# Editing a nanobody against an actinomycete sterol-binding protein

The target is a sterol-binding protein from Actinomycetes, possibly a single domain of it: MADVEDVRAALDQVVATLDDVDDATRARIPDIAVAALVRDHSLAVAADLRGGRLTDVRDVDLVAFRAARLRLTMDSDVLLDLVEGRLSFGRAWARGRVKVDAHLRDLFLLRSFL

The starting nanobody, numbered sequentially like the target and not by an antibody scheme: QVQLVESGGGSVQAGGSLRLSCAASGYTSGIHLMGWFRQAPGKEREGVAALLVQTGITYYADSVKGRFTVSLDNAKNTVYLQMNSLKPEDTALYYCAAIVLPGYTGGRDVASDYWGQGTQVTVSA

Structure prediction before any mutation:
Amino acid sequence: MADVEDVRAALDQVVATLDDVDDATRARIPDIAVAALVRDHSLAVAADLRGGRLTDVRDVDLVAFRAARLRLTMDSDVLLDLVEGRLSFGRAWARGRVKVDAHLRDLFLLRSFL
Amino acid sequence: QVQLVESGGGSVQAGGSLRLSCAASGYTSGIHLMGWFRQAPGKEREGVAALLVQTGITYYADSVKGRFTVSLDNAKNTVYLQMNSLKPEDTALYYCAAIVLPGYTGGRDVASDYWGQGTQVTVSA
């Protein structure tokens, strides 16, 4: 589907987008360990969401992916559609295009961001 | 606009069961997530159980897994919470909640959440 370089660029864009959010949005973002699995590339990336920014972004194995409190799983074409604004996260989640593993409290806290 | 109406709260002894209902009306086709939160005195509101309407995927707080079951009757737009093996620590005001995506244009959604007024559950020792 998308090649690995496009996937890496999309992940970098997520980080950059969070660095540019306004103060009101940033204040609503909880501190939480997060990971994403791009399933068709078997690529897992973990990070710490702190102060509304993604820090300590790194490739991880599946054990570390499963340890993150917020886990997102999707195929590469879905990631690109989300980053480029062709698909909303809420609709992708509702339709099963993104699998979300999270504590229920976190889902409602993140609704306006995700 | 969505309206949520809860029912089924009450008092029960520890070990007992209750079934909460939450009927949704209005723009129900836009509902993506329905579920239950609770708030005990002096505590923050916490999620209890939820169900993703289109896929049927469920979410549970660890404290209620194996004891509570969330389910949906699509024909009635009603979500249920079956609460078994109730404990005094389950005592709380229980709220029905829904996440709605009321407008979808070009991948730009704004999720809205709607809440019921709450129904009291009291579990005595």
């Amino acid at each position: 589907m998308a090649d690995v370089e496009d996937v890496r660029a999309a992940l970098d864009q997520v980080v950059a987008t969070l660095d540019d959010v306004d103060d009101a949005t940033r204040a609503r973002i909880p501190d939480i360990a997060v990971a994403a699995l791009v399933r068709d590339h078997s690529l897992a990336v973990a990070a710490d969401l702190r102060g509304g920014r993604l820090t300590d972004v790194r490739d991880v194995d599946l054990v570390a992916f499963r340890a993150a409190r917020l886990r997102l799983t999707m195929d590469s074409d879905v990631l690109l559609d989300l980053v480029e604004g062709r698909l909303s996260f809420g609709r992708a989640w509702a339709r099963g295009r993104v699998k979300v593993d999270a504590h229920l409290r976190d889902l409602f806290l993140l609704r306006s961001f995700l | 606009q969505v309206q949520l109406v809860e029912s089924g709260g009450g008092s029960v002894q520890a070990g007992g069961s209750l079934r909460l209902s939450c009927a949704a009306s209005g723009y129900t086709s836009g509902i993506h997530l329905m579920g239950w939160f609770r708030q005990a005195p002096g505590k923050e509101r916490e999620g209890v159980a939820a169900l993703l309407v289109q896929t049927g995927i469920t979410y549970y707080a660890d404290s209620v897994k194996g004891r509570f079951t969330v389910s949906l009757d699509n024909a009635k737009n009603t979500v249920y919470l079956q609460m078994n093996s109730l404990k005094p620590e389950d005592t709380a005001l229980y709220y029905c909640a829904a996440i709605v995506l009321p407008g979808y244009t070009g991948g730009r959604d704004v999720a809205s959440d709607y809440w019921g007024q709450g129904t009291q559950v009291t579990v005595s020792a």

All structures and binding effects described here were computed, and none were measured.

Candidate 1. The model suggested that L33D and Y59W together left affinity far lower than that of the starting design, which remained the baseline. In that design, the binder's CDR2 residue Tyr59 hydrogen-bonded to target Trp93 and the backbone of target Val100, and packed against target Leu104 and Leu107. Leu33, in CDR1, only grazed target Phe108. The variant could not be placed on the target with confidence. Losing the tyrosine hydroxyl or putting a charge beside a greasy surface could each have been responsible.

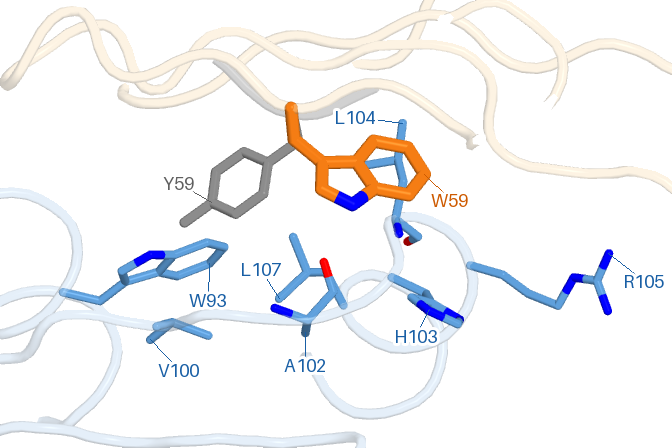
Y59W overlaid on the earlier pose, with the old side chain in gray, the new one in orange and target residues, including Trp93, Val100, Leu104 and Leu107, in blue. Only one of the repeated predictions is pictured each time, with dashes for its possible hydrogen bonds; the discussion ignores those that don't recur across predictions.

Candidate 2. With T55W in CDR2 and I99L in CDR3, the nanobody was predicted to be a much worse binder than the baseline. Thr55 had rested against target Arg95, and Ile99 against target Phe108. Again no reliable pose emerged. Tryptophan may have been too bulky for the site, though the differently branched leucine could also have contributed.

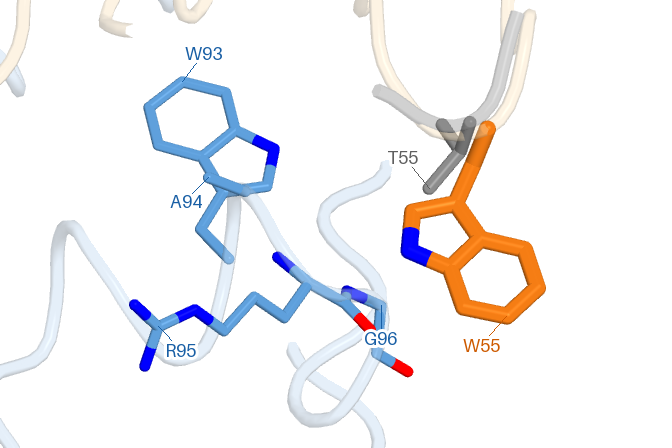
T55W beside target Trp93, Ala94, Arg95 and Gly96.

Candidate 3. Computed affinity following T55S turned out higher. Serine kept threonine's packing against target Arg95 and added a hydrogen bond to the backbone of target Ala94, while the binder's Leu101 lost contact with target Gly90. Dropping the methyl group probably let the hydroxyl turn toward the target's backbone at the end of a helix. This candidate became the baseline.

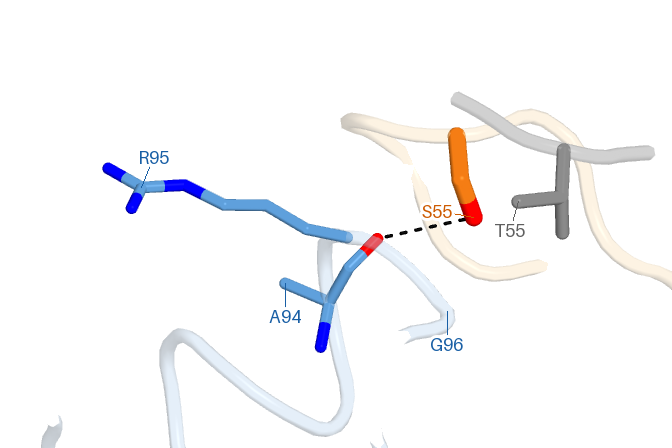
T55S with target Ala94, Arg95 and Gly96.

Candidate 4. Setting L33V, Y59V and A111D against the baseline gave a large predicted advantage to the baseline. There, Leu33 packed against target Phe108, Tyr59 made its hydrogen bonds and hydrophobic contacts, and Ala111 in CDR3 touched target Arg111 and Leu114. The variant had no dependable pose. Valine has neither tyrosine's reach nor its hydroxyl, but the loss could not be assigned to any one edit.

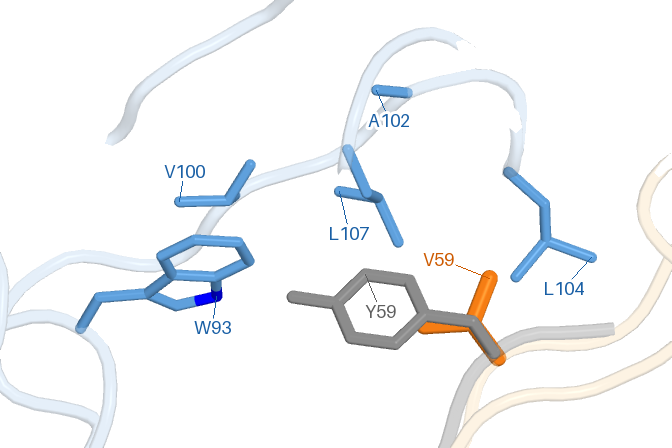
Y59V overlaid on the earlier pose, near target Trp93, Val100, Leu104 and Leu107.

Candidate 5. Applied together, L52V, S55V and A97L were predicted to be detrimental to binding. In CDR2, Val52 kept leucine's contact with target Trp93 and added target Ala94, while Val55 still touched target Arg95 but could not make serine's hydrogen bond. In CDR3, Leu97 met target Phe108 as alanine had. Elsewhere, the binder's His32 lost target Leu114 and its Val110 lost target Arg28. The missing hydroxyl was a plausible cause, though it was not tested alone.

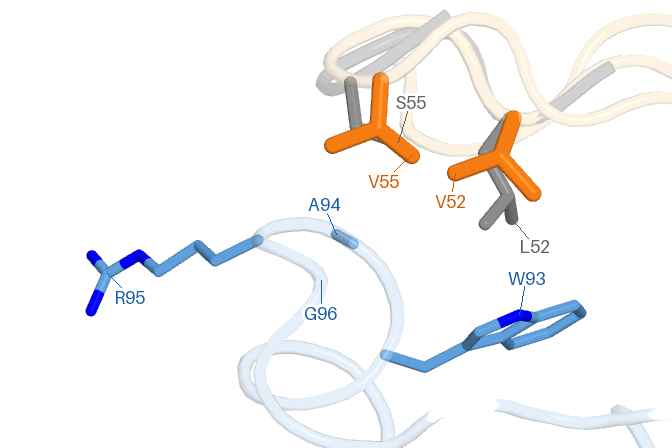
S55V and L52V with target Trp93, Ala94, Arg95 and Gly96.

Candidate 6. The model suggested that L33V alone left affinity far lower than before. Valine still packed against target Phe108, but the binder's His32 and Pro102 both came away from target Leu114, and its Val110 from target Arg28. The shorter, beta-branched side chain may have changed how the loops sat on the target. This edit could also have accounted for much of the loss in candidate 4.

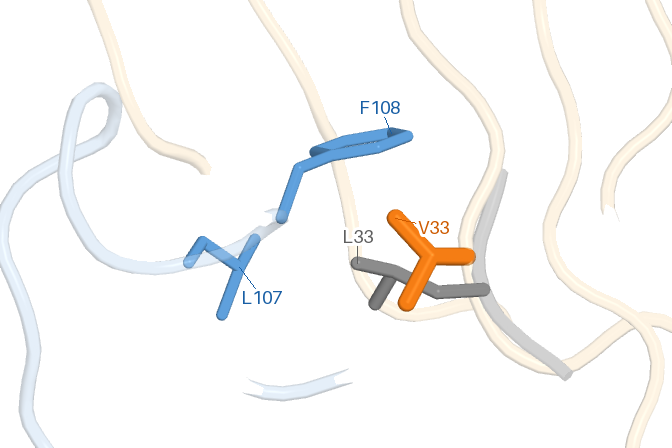
L33V next to target Leu107 and Phe108.

Candidate 7. The variant carrying H32F and A97P was a better predicted binder than the baseline. In CDR1, Phe32 kept histidine's contacts with target Trp93, Ala94 and Leu114 and also reached target Gly90. Pro97 packed against target Phe108, as alanine had. The binder's Pro102 lost target Leu114, and its Ala111 lost target Arg111. Either the more hydrophobic ring or a stiffer base for CDR3 might have helped. Both edits were carried into the new baseline.

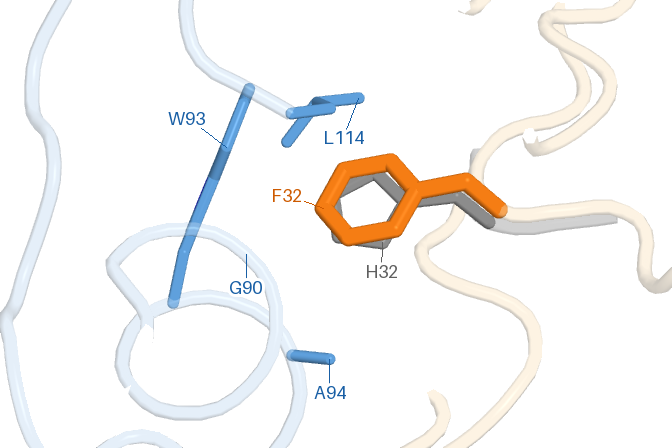
H32F among target Gly90, Trp93, Ala94 and Leu114.

Candidate 8. Modelled affinity following the reversal F32H was about unchanged, and the baseline kept Phe32. Histidine now touched the same target residues as phenylalanine, Gly90 included, and the binder's Ala111 regained target Arg111. Because this variant retained Pro97, it pointed to A97P as the main source of the previous gain. Position 32 seemed to accept either flat ring.

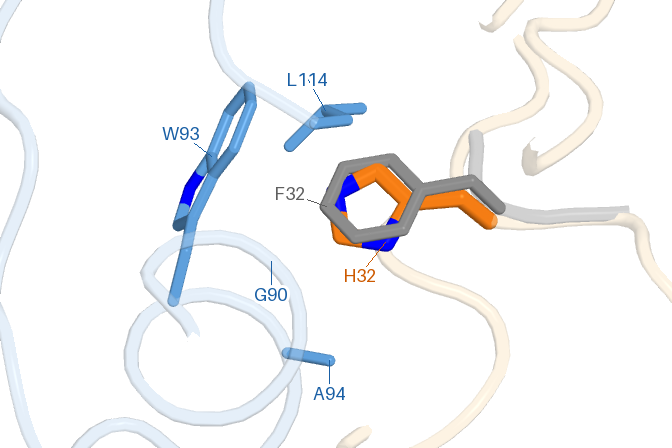
F32H with target Gly90, Trp93, Ala94 and Leu114.

Candidate 9. Comparing Q54E with the baseline, the predicted advantage went to the baseline. Gln54, in CDR2, had packed against target Ala94. Glutamate kept that contact and added packing and a salt bridge with target Arg95, while the binder's framework residue Phe37 lost target Arg105. The contacts did not readily explain the drop, although an exposed salt bridge often fails to repay the cost of stripping water from its charges.

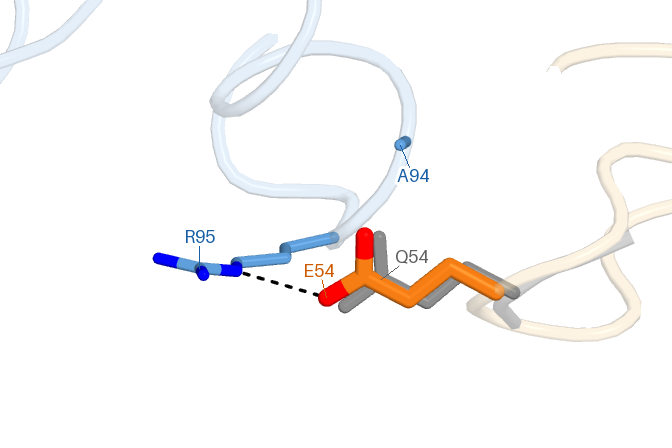
Q54E beside target Ala94 and Arg95.

Candidate 10. The CDR3 edits I99Y, V110A and A111P were together predicted to be highly detrimental. Tyr99 touched target Phe108 and Arg111, as isoleucine had, but Ala110 gave up valine's contact with target Arg28 and Pro111 gave up alanine's with target Leu114. The binder's Pro97 also lost target Phe108, and its Asp113 stopped packing against target Arg111. New contacts from the binder's Leu101 and Pro102 apparently did not make up for what looked like a displaced loop.

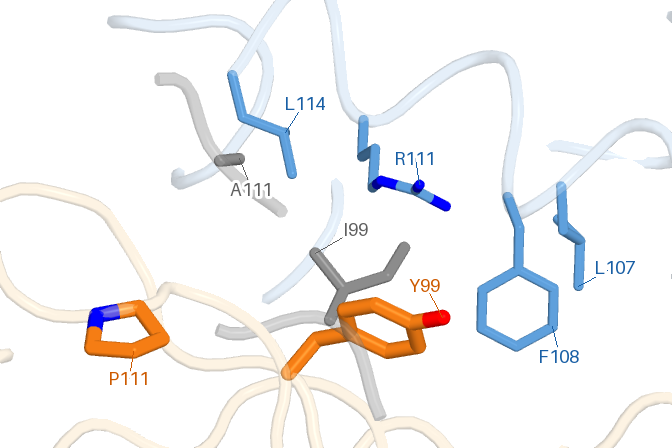
I99Y and A111P near target Leu107, Phe108, Arg111 and Leu114.

Candidate 11. The model suggested that S112T left affinity about where it was, and the edit was not kept. Ser112, in CDR3, had only brushed target Arg111, and threonine made no lasting contact. A conservative swap at the edge of the interface probably had little to disturb.

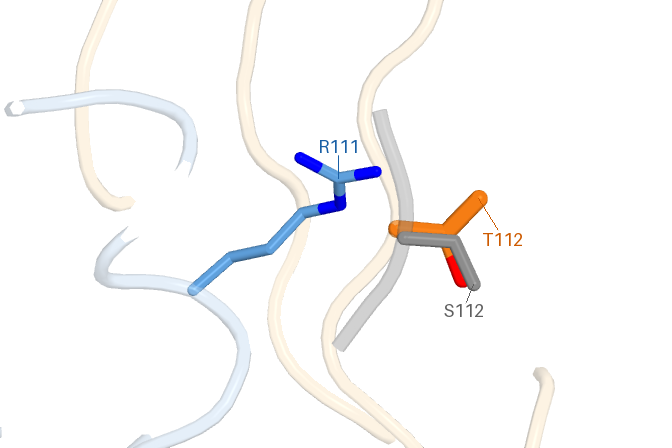
S112T near target Arg111.

Candidate 12. With S55G, I57F and Y59G in CDR2, the nanobody was expected to bind much less well than the baseline. Gly55 lost serine's hydrogen bond to target Ala94. Gly59 lost tyrosine's bonds to target Trp93 and Val100, retaining only a faint contact with target Leu104. Phe57 reached target Leu107, whereas isoleucine had just grazed target Gly96, and the binder's Ala111 gained a backbone hydrogen bond to target Arg28. These additions seemed a poor trade for the lost side chains, and the glycines may also have loosened the loop.

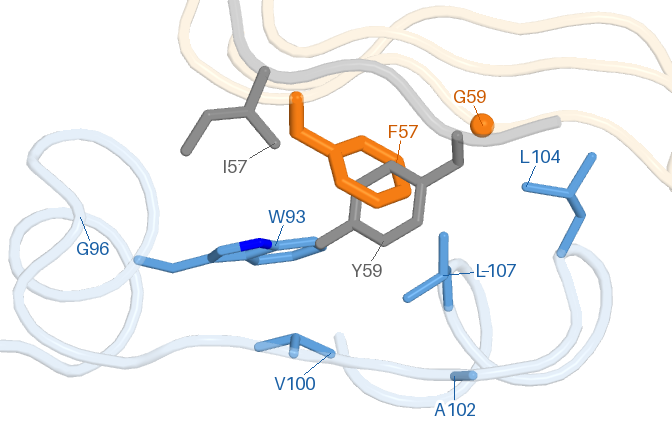
Y59G and I57F with target Trp93, Gly96, Val100, Leu104 and Leu107.

Candidate 13. Computed affinity following V110P turned out essentially unchanged, so the baseline stood. Valine had packed against target Arg28, and proline hardly reached it. That contact was probably worth little, which made its loss an unlikely explanation for the earlier drops.

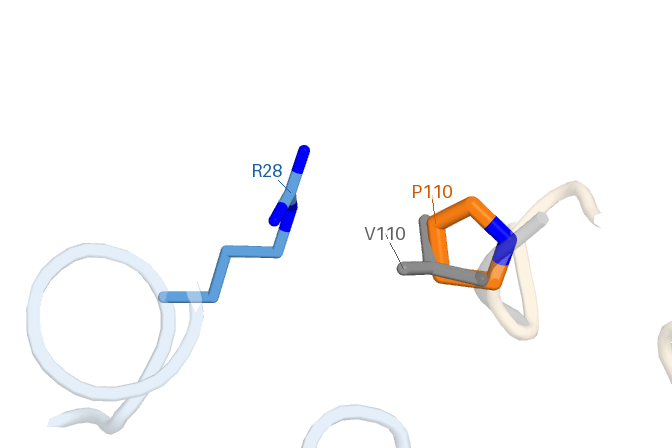
V110P beside target Arg28.

Candidate 14. Setting F32L against the baseline gave the predicted advantage to the baseline. Leucine held on to target Trp93 and Ala94 but lost phenylalanine's contacts with target Gly90 and Leu114. The binder's Ser55 also lost its hydrogen bond, and its Phe37 and Ile99 lost target Arg105 and Arg111, respectively. Since histidine had served as well as phenylalanine, a flat ring seemed to matter more here than hydrophobicity.

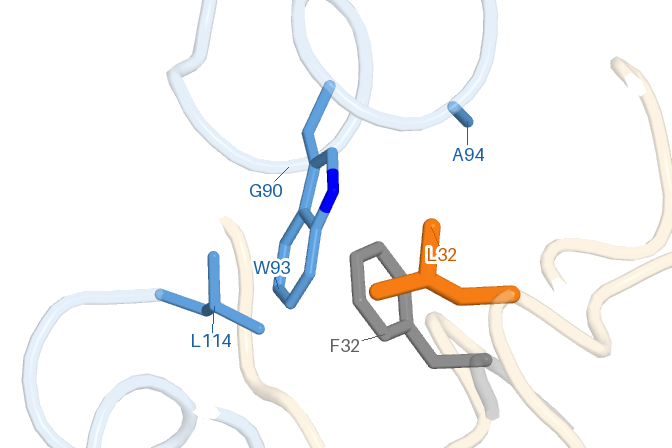
F32L among target Gly90, Trp93, Ala94 and Leu114.

Candidate 15. Applied together, L52H, P102R and D113S were predicted to harm binding severely. His52 kept leucine's contact with target Trp93 and added target Ala94, but the neighboring binder residues Ser55 and Tyr59 lost their hydrogen bonds to those same target residues. In CDR3, Arg102, like proline, made no steady contact, and Ser113 gave up aspartate's salt bridge and packing with target Arg111. The binder's Arg108 also ended up near target Arg28, a repulsive pairing. Any of these changes might have contributed.

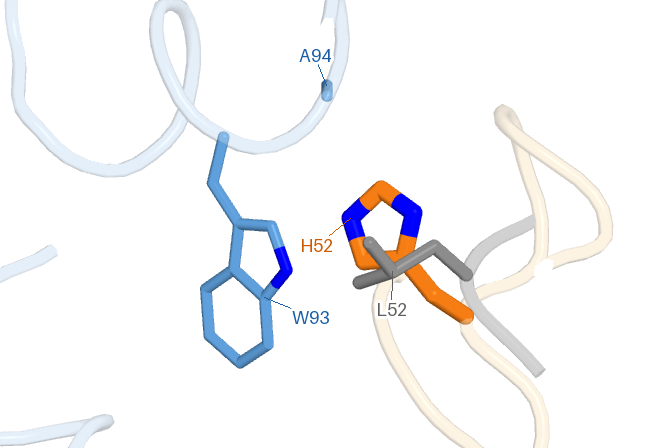
L52H next to target Trp93 and Ala94.

Candidate 16. The model suggested that A50L and P97I left affinity lower than before. In CDR2, Leu50 packed against target Leu104, which alanine had barely reached, and Ile97 took over proline's contact with target Phe108. However, the binder's Phe32, Leu33 and Phe37 lost target Gly90, Phe108 and Arg105, respectively. The larger side chains may have crowded the center of the interface, in keeping with the result for the variant containing Leu97.

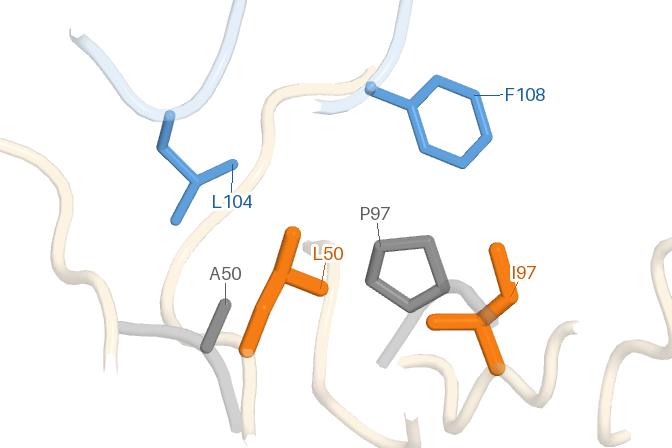
P97I and A50L with target Leu104 and Phe108.

Candidate 17. The variant combining F32H, Q54E and D113L was a better predicted binder than the baseline, and it was kept. His32 preserved phenylalanine's contacts, and Glu54 again formed a salt bridge with target Arg95. Leu113 gave up aspartate's salt bridge to target Arg111 but still packed against that residue and also reached target Phe108. Elsewhere, the binder's Leu33 gained target Leu107, its Ala50 gained target Phe108, and its Ser55 added a backbone-to-backbone hydrogen bond with target Ala94. F32H alone had been neutral and Q54E alone unfavorable, so extra hydrophobic cover from D113L was the likeliest explanation. It was never tried alone, however, and the edits may have depended on one another.

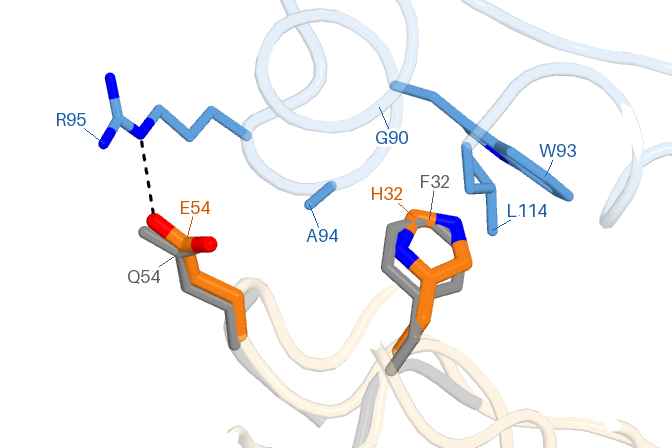
F32H and Q54E with target Gly90, Trp93, Ala94, Arg95 and Leu114.

Candidate 17 was the best design overall, with a confidently modelled interface and far better predicted binding than the start. It differed from the starting nanobody by Q54E, T55S, A97P and D113L.

The final sequence: QVQLVESGGGSVQAGGSLRLSCAASGYTSGIHLMGWFRQAPGKEREGVAALLVESGITYYADSVKGRFTVSLDNAKNTVYLQMNSLKPEDTALYYCPAIVLPGYTGGRDVASLYWGQGTQVTVSA

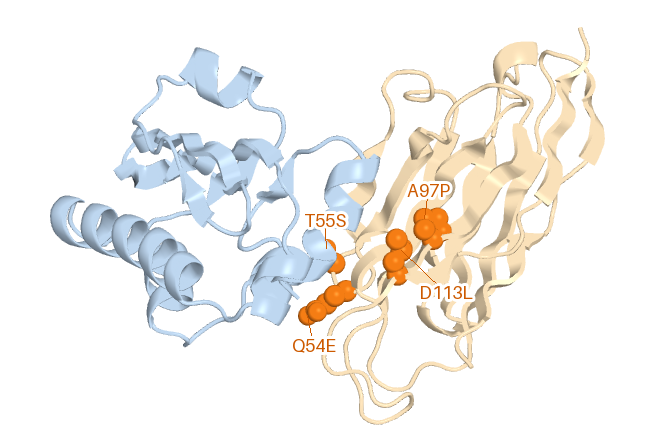
The final complex, with the target in pale blue, the binder in pale orange and the side chains that differ from the start as orange spheres.

The predictions favored a binder that surrounds target Phe108 with well-fitted nonpolar side chains, here Leu33, Phe37, Ala50, Pro97, Ile99 and Leu113. Size mattered: shortening the binder's Leu33 to valine was very costly, and variants with leucine or isoleucine at 97, or leucine at 50, fared worse. At binder position 113, the best design had hydrophobic packing in place of a salt bridge.

Around target Trp93, Ala94 and Arg95, the predictions favored a flat ring at binder position 32, either histidine or phenylalanine, and a small serine at 55 to hydrogen-bond with the target's backbone. The binder's Tyr59, which bridged target Trp93, Val100 and Leu107, looked worth keeping, since every variant lacking it did far worse, though all carried other edits. Binder positions 110 and 112 tolerated the single swaps tried, with no gain. The modelled results argued against shrinking position 33, replacing the ring at 32, crowding the center, or assuming that a new salt bridge will help, as Glu54 appeared in an improved design only alongside other edits.